Engineer: The binder covers a mostly helical surface of a bacterial DUF3077 family protein, where nonpolar patches lie among charged side chains and loops.

The target is: MDRNTFIANLHRIGSGAAADGQPWPERHQLPGRCLALADADCALSGLRVVLEMLLAAERTRQNGEPEQYVGDRVMEGLVMACQSLCAQAVGRLQPEG

The starting design, a three-helix minibinder of 82 residues, is: SEREEVAREVLDTLRRLGRQLARAIGDENMEAVEDYIRRFREFDSLVSNFPLVSEDLKRAVRAIVAQAISFGREFLRRMRAQ

Here is the predicted structure of the unmutated complex.
């Protein structure tokens, strides 16, 4: 698989459309649900920042000198932050039993 | 670089999938959640098999995908129990 085909597959997978290409229907949200969505949006904003840090760390490993590399502990910490922020976003939206 | 561009696209897609799963859960759209679980699986497979993705990034993606799928499946389990 070449790079352009790989990137095209990522764009297809990451689209906001249903499998048949149609948008997913939206639903009205209850007031408490609106608060949970705001909390999830905050977590997703943090996730964006951490993913940009991961990209910068990976870029340094590919393009920089070894003395510029982000250490293994910092890389692990960034991965753990991504996991936590993703979990927080999804967890805020799960229904209470 | 070529590897840097690939890494950027991988992380952008991971963020998009996470946001879309969270939105599907918030909309209580079980069909959408099932679809995004399938997409997370396909995403992990594509990333794991592509040589321009570093091993560190492959491991990170796999861990995050596993967590996202777990949350989607828990949501579906709770909705089916209602």
């Amino acid at each position: 698989m070449d790079r352009n085909t790989f990137i095209a597959n990522l764009h297809r997978i990451g689209s906001g459309a249903a499998a048949d290409g149609q948008p997913w229907p939206e639903r009205h949200q209850l007031p408490g649900r609106c608060l949970a969505l705001a909390d999830a949006d905050c977590a997703l904003s943090g996730l964006r920042v951490v993913l940009e840090m991961l990209l910068a760390a990976e870029r340094t490993r590919q393009n920089g000198e070894p003395e510029q590399y982000v250490g293994d502990r910092v890389m692990e910490g960034l991965v753990m932050a991504c996991q936590s922020l993703c979990a927080q976003a999804v967890g805020r939206l799960q229904p209470e039993g | 670089s070529e590897r840097e561009e690939v890494a950027r696209e991988v992380l952008d897609t991971l963020r998009r999938l996470g946001r879309q799963l969270a939105r599907a859960i918030g909309d209580e759209n079980m069909e959408a959640v099932e679809d995004y679980i399938r997409r997370f699986r396909e995403f992990d497979s594509l990333v794991s098999n592509f040589p321009l993705v570093s091993e560190d990034l492959k491991r990170a993606v796999r861990a995050i995908v596993a967590q996202a799928i777990s949350f989607g499946r828990e949501f579906l389990r709770r909705m089916r129990a209602q």

How are the variants compared?

Analyst: Each step changes the parent, meaning the best design so far, and is judged against it. All structures and outcomes here are computed, and none reflects a measured affinity.

Engineer: Step 1 is V53N. The binder's Val53 sits in a loop and grazes target Phe6. What happens?

Analyst: Predicted binding is weaker, so valine stays. The variant cannot be placed reliably, which leaves its contacts unknown. A polar amide may be a poor neighbour for that aromatic ring.

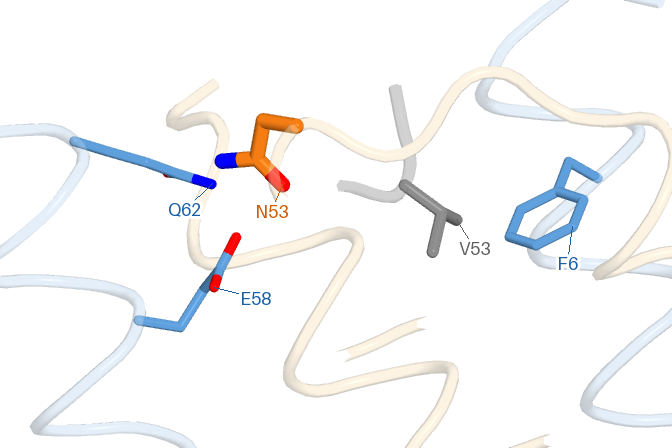
V53N laid onto the parent's pose, with the old side chain gray, the new one orange, and target Phe6, Glu58 and Gln62 blue. Only one of the repeated predictions is pictured each time, with dashes for its possible hydrogen bonds; the text follows the consensus of the predictions, so the two can differ.

Engineer: What about E28R? This loop glutamate forms a salt bridge with target Arg27.

Analyst: It is expected to enhance affinity and joins the parent. Arg28 hydrogen-bonds to the backbone of target Leu93 and rests against Arg33 and Pro95. These contacts may outweigh the lost bridge and the like charge of Arg33, though other contacts shift too.

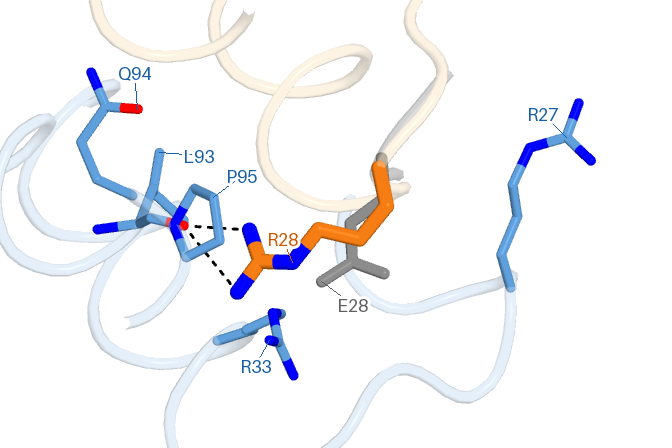
E28R with target Arg27, Arg33, Leu93 and Pro95.

Engineer: Next is R15Q+R39F. Arg15 in helix 1 lies against target Arg48. Arg39 in helix 2 touches target Ile13 and hydrogen-bonds to the backbone of Ile13 and Ser15.

Analyst: Predicted binding is far weaker, with no dependable pose, and both arginines stay. Phenylalanine cannot supply those hydrogen bonds, a plausible cause, but the effects of the two changes are not separated.

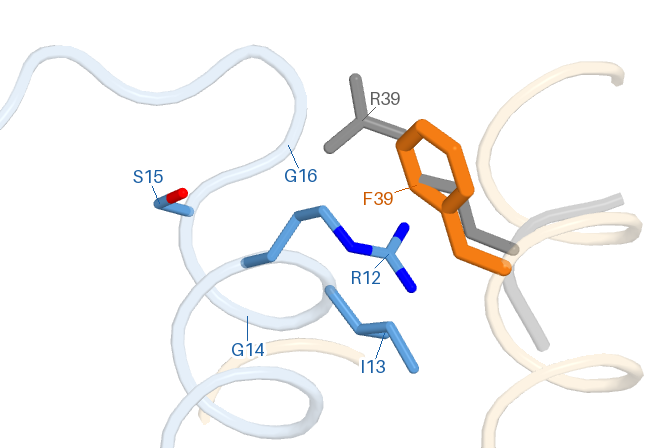
R39F with target Arg12, Ile13 and Ser15.

Engineer: And D56R? Asp56 in helix 3 sits near another negative charge, target Asp72.

Analyst: Expected affinity is about the same, so the parent stands. Arg56 contacts target Met75 and Arg61, but shares the latter's positive charge. It seems to trade one repulsion for another.

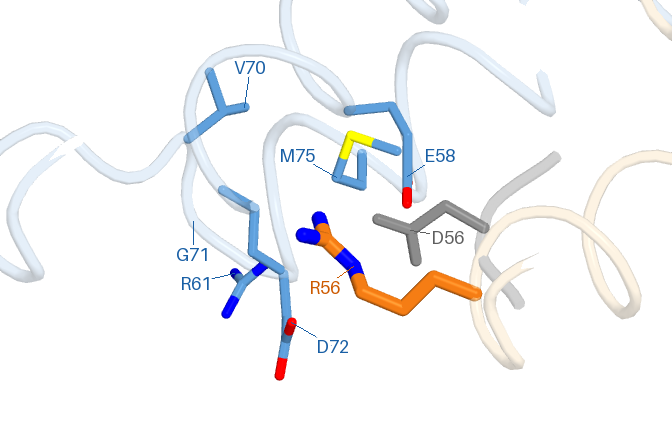
D56R with target Arg61, Asp72 and Met75.

Engineer: Step 5 is R15G alone, at the arginine that lies against target Arg48. How does it fare?

Analyst: This is expected to reduce affinity and is dropped. Gly15 only brushes target Leu51, and binder Glu5 loses contact with target Ile7. Removing the long side chain probably costs packing, and glycine may also loosen the helix.

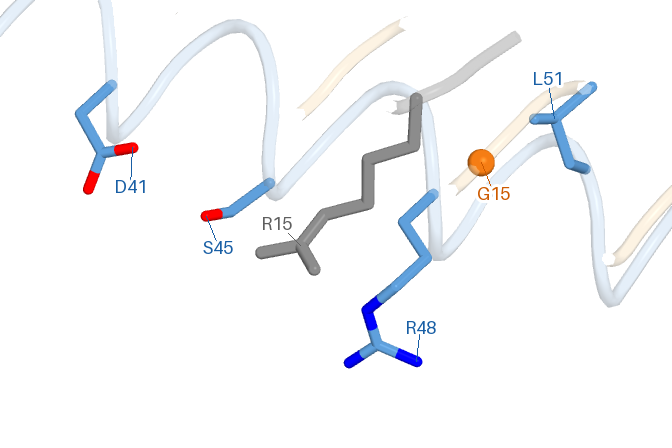
R15G with target Arg48 and Leu51.

Engineer: What does V6Q do? Val6 in helix 1 nestles against target Arg3 and Phe6.

Analyst: It makes predicted binding much weaker, so Val6 remains. No trustworthy pose emerges. Glutamine is longer than valine and may struggle to fit its polar end into this space.

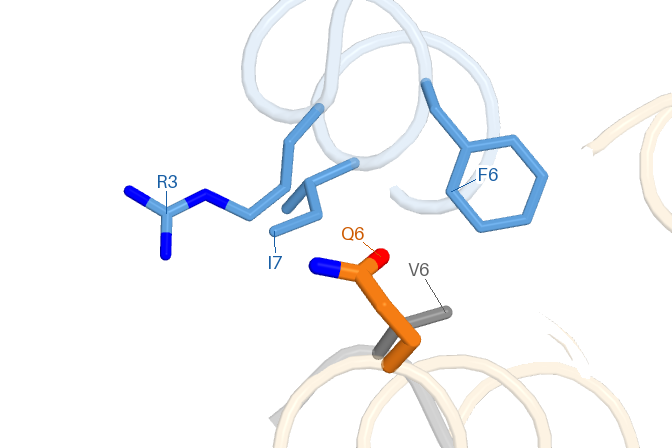
V6Q laid onto the parent's pose, with target Arg3, Phe6 and Ile7.

Engineer: Next door is E5R. Glu5 makes a salt bridge with target Arg3 and touches Ile7.

Analyst: The change is expected to reduce affinity sharply, and the parent keeps glutamate. The binder's placement becomes uncertain. A likely reason is that attraction to target Arg3 turns into repulsion.

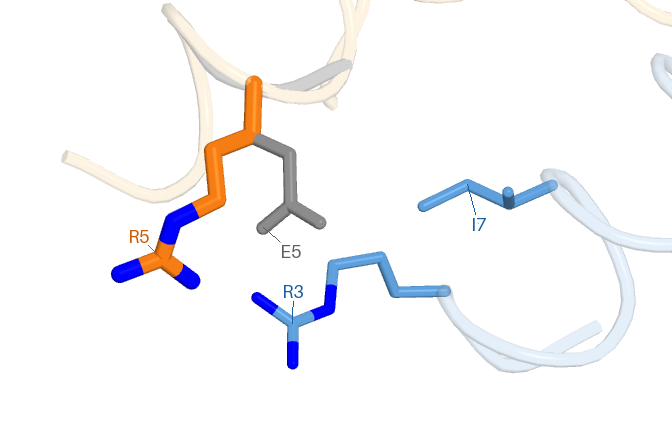
E5R laid onto the parent's pose, with target Arg3 and Ile7.

Engineer: How about G18I? Gly18 in helix 1 makes only faint contact with target Leu44.

Analyst: Predicted binding is far stronger, and Ile18 is carried forward. It reaches target Leu47, probably filling a nonpolar space that glycine leaves empty, and it may steady the helix. Elsewhere, binder Arg15 and Asp27 gain salt bridges to target Asp20 and Arg27 respectively, and binder Gln67 hydrogen-bonds to the backbone of target Gln83.

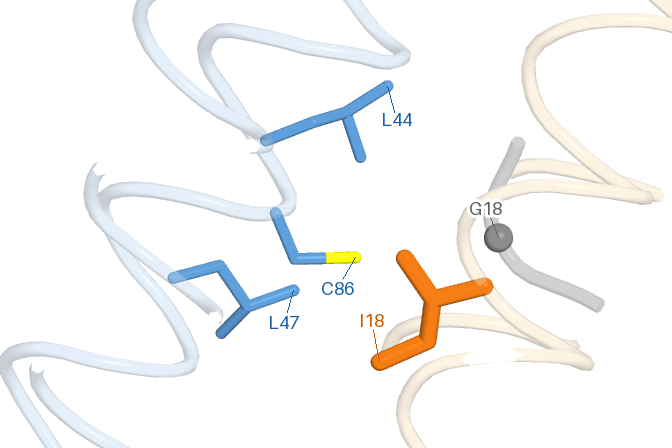
G18I with target Leu44, Leu47 and Cys86.

Engineer: Step 9 is R19S+F50I. Arg19 in helix 1 forms salt bridges with target Asp20 and Asp41 and touches Leu44. Phe50, in a loop, contacts target Asp2, Arg3 and Phe6.

Analyst: Together they are expected to enhance affinity, and both enter the parent. Ser19 merely skims target Asp20 and Leu44, while Ile50 keeps only Phe6. Those thinner contacts do not explain the gain. The binder may settle better overall, since its Arg3 gains a hydrogen bond to the backbone of target Gln62 and its Leu46 meets target Phe6. Neither change can take the credit alone.

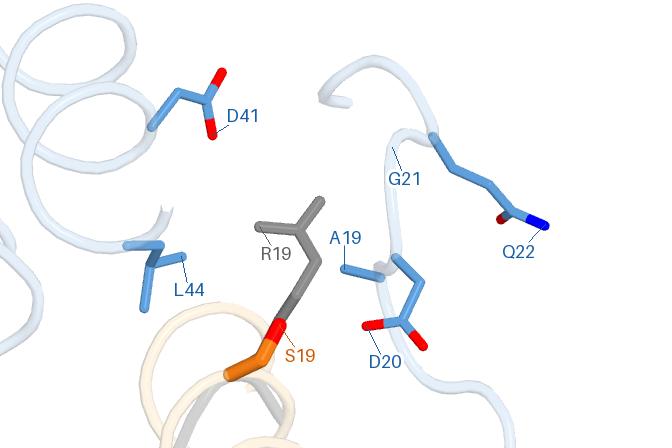
R19S with target Asp20, Asp41 and Leu44.

Engineer: What comes of A68M? Ala68 in helix 3 just reaches target Cys86.

Analyst: Predicted binding hardly moves, so alanine stays. Met68 sits more fully against Cys86, and binder Ile18 reaches it too, while binder Phe43 loses target Ile13. The gains and the loss may cancel.

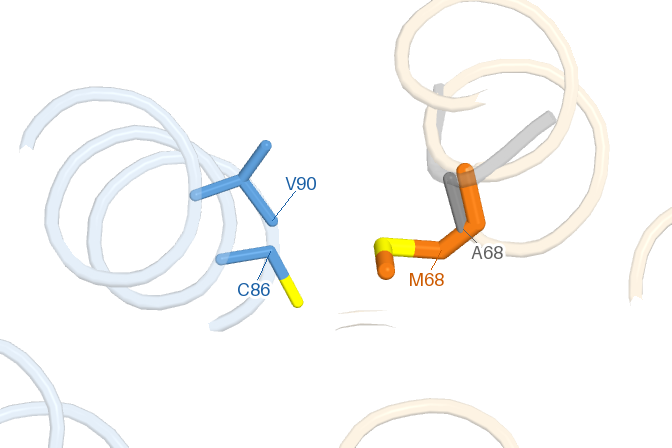
A68M with target Cys86 and Val90.

Engineer: Now I50Y+F75W. Ile50 touches target Phe6. Phe75 in helix 3 lies on target Pro95, and its backbone hydrogen-bonds to Gln94.

Analyst: The pair is expected to reduce affinity greatly, and neither is kept. Tyr50 contacts target Met1, Asp2 and Phe6 and hydrogen-bonds to the backbone of Arg3, while Trp75 covers target Gln94 and Pro95. However, binder Arg3 loses its hydrogen bond to the backbone of target Gln62, and binder Arg28 loses target Leu93 and Pro95. One or both larger rings may nudge the binder out of position.

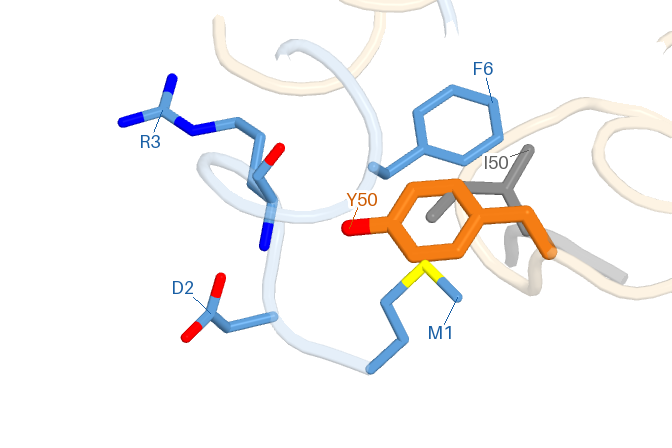
I50Y with target Met1, Asp2, Arg3 and Phe6.

Engineer: Step 12, R28E, restores the starting residue. Arg28 bonds to the backbone of target Leu93, touches Pro95 and lies near Arg33. What follows?

Analyst: Expected affinity is essentially unchanged, and Arg28 stays. Glu28 only grazes target Pro95, while the backbone of binder Gly26 gains a hydrogen bond to target His28. Arginine's earlier advantage appears to depend on the rest of the design, which has since changed.

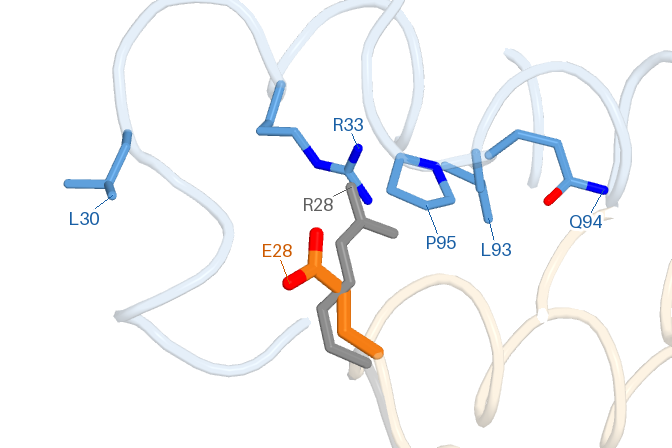
R28E with target Arg33, Leu93 and Pro95.

Engineer: And E5F+Q20F, both in helix 1? Glu5 pairs with target Arg3 and touches Ile7, while Gln20 hydrogen-bonds to the backbone of target Gly14.

Analyst: Predicted binding stays level, so the parent is retained. Phe5 lies against target Arg3 and Ile7, and Phe20 spreads over target Gly14, Ser15, Gly16 and Ala19. New packing may compensate for the lost polar bonds. Beside E5R, this suggests that avoiding a positive charge at position 5 matters more than keeping the salt bridge.

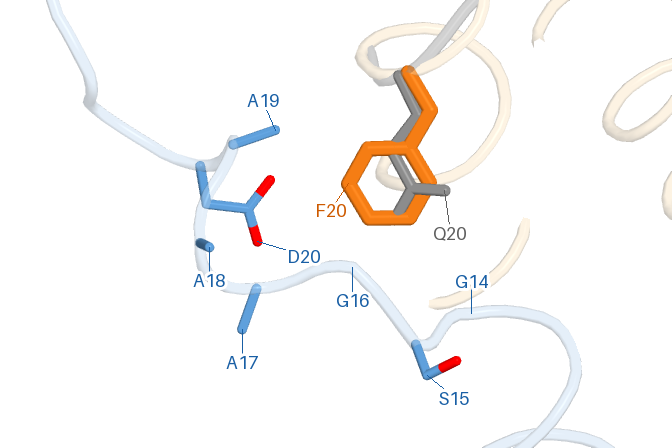
Q20F with target Gly14, Ser15, Gly16 and Ala19.

Engineer: What about M79W? Met79 in helix 3 rests on target Pro95.

Analyst: No real difference in affinity is predicted, and methionine stays. Trp79 touches the same proline, so the larger ring apparently finds nothing more to hold. Binder Phe43 also loses target Ile13.

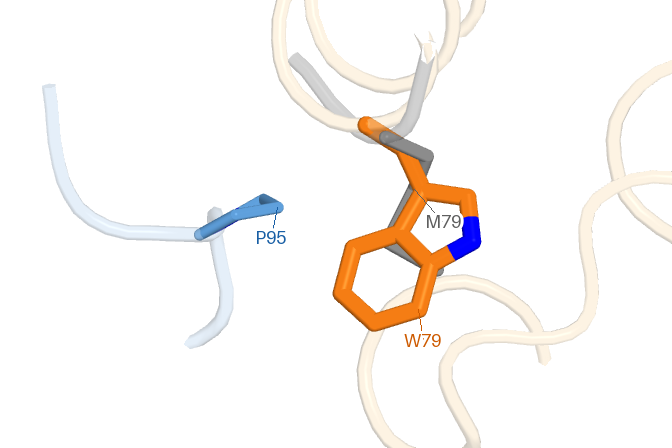
M79W with target Pro95.

Engineer: Next is D27Q. At the end of helix 1, Asp27 now lightly touches target Trp24, Pro25 and His28.

Analyst: Predicted binding is similar, and the change is left out. Gln27 skims target Trp24 through Arg27, and binder Arg23 loses a hydrogen bond to the backbone of target Gln22. Position 27 seems too loosely engaged for this swap to matter.

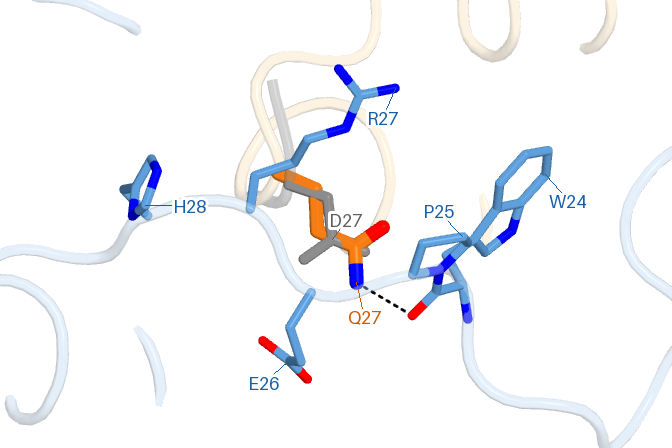
D27Q with target Trp24 through His28.

Engineer: How does R3A fare? The binder's Arg3, in helix 1, lies against target Gln62, with hydrogen bonds involving each residue's backbone.

Analyst: Expected affinity holds steady, and the parent stands. Ala3 has only slight contact with Gln62, so the arginine seems to contribute less than its contacts suggest. That also weakens the case for its hydrogen bond explaining steps 9 and 11.

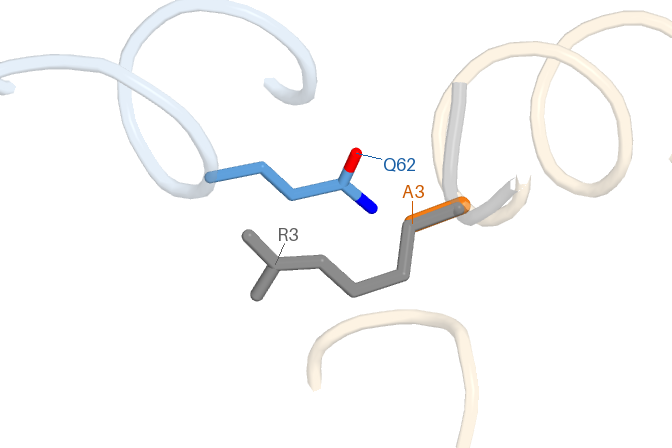
R3A with target Gln62.

Engineer: Then F71Y. Phe71 in helix 3 covers target Cys86, Ala87, Val90 and Gly91, and its backbone hydrogen-bonds to Gln94.

Analyst: The two are about equal in predicted binding, so phenylalanine remains. Tyr71 keeps target Ala87, Val90 and the backbone bond, which may be enough, even though binder Glu4 loses its salt bridge with target Arg59.

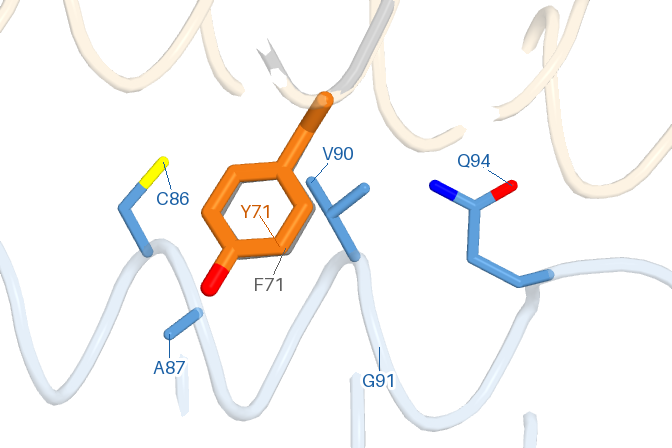
F71Y with target Ala87, Val90 and Gln94.

Engineer: And V6S+F71R? Val6 sits against target Arg3 and Phe6, and Phe71 covers that same patch around target Val90.

Analyst: Predicted binding is little changed, and neither is adopted. Ser6 hydrogen-bonds to target Arg3. Arg71 retains target Ala87 and Val90, probably through its nonpolar stem, along with the backbone bond to Gln94. Compared with V6Q, this hints that size matters more than polarity at position 6, though the parent differs and the changes come paired.

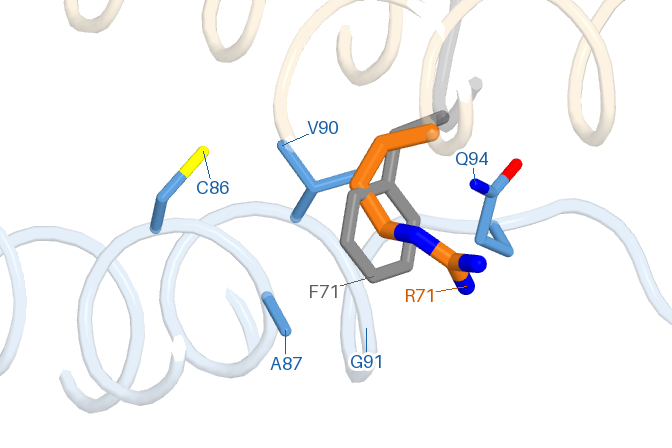
F71R with target Ala87, Val90 and Gln94.

Engineer: Which design comes out best overall?

Analyst: The parent from step 9, which carries G18I+R19S+E28R+F50I. Its predicted binding is far stronger than the starting design's, and its interface is modelled with confidence.

Its sequence is: SEREEVAREVLDTLRRLISQLARAIGDRNMEAVEDYIRRFREFDSLVSNIPLVSEDLKRAVRAIVAQAISFGREFLRRMRAQ

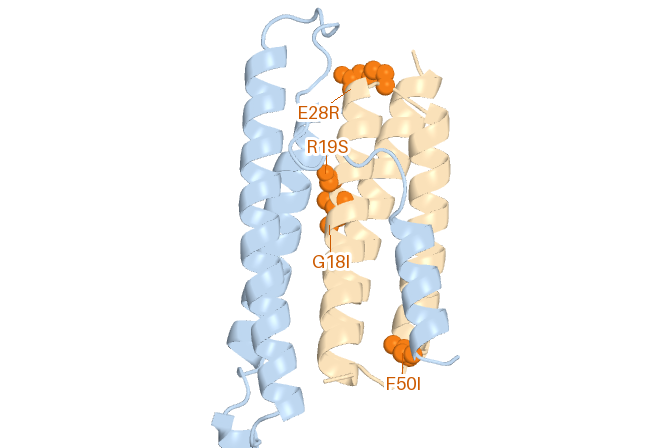
The whole final complex, with the target pale blue, the binder pale orange, and side chains that differ from the start as orange spheres.

Engineer: So what does this target want from a binder?

Analyst: The predictions most clearly favor a nonpolar side chain such as isoleucine at binder position 18, against target Leu47. Around target Phe6 they favor a compact residue at 6, valine over asparagine at 53, and isoleucine at 50, whose gain comes together with serine at 19. They also favor keeping Arg15, by target Asp20 and Arg48, and probably Arg39, which bonds to the target backbone. Helix 3 covers the target from Cys82 to Pro95, and its position 71 accepts a ring or, apparently, a long stem. Arginine at 28 helps in one setting and makes little difference in another.

The predictions argue against a positive charge at 5, glutamine at 6, glycine at 15, and the pairs R15Q+R39F and I50Y+F75W. Extra bulk at 68 or 79 brings no expected gain in affinity, so a larger side chain seems most useful where there is an empty nonpolar space to fill.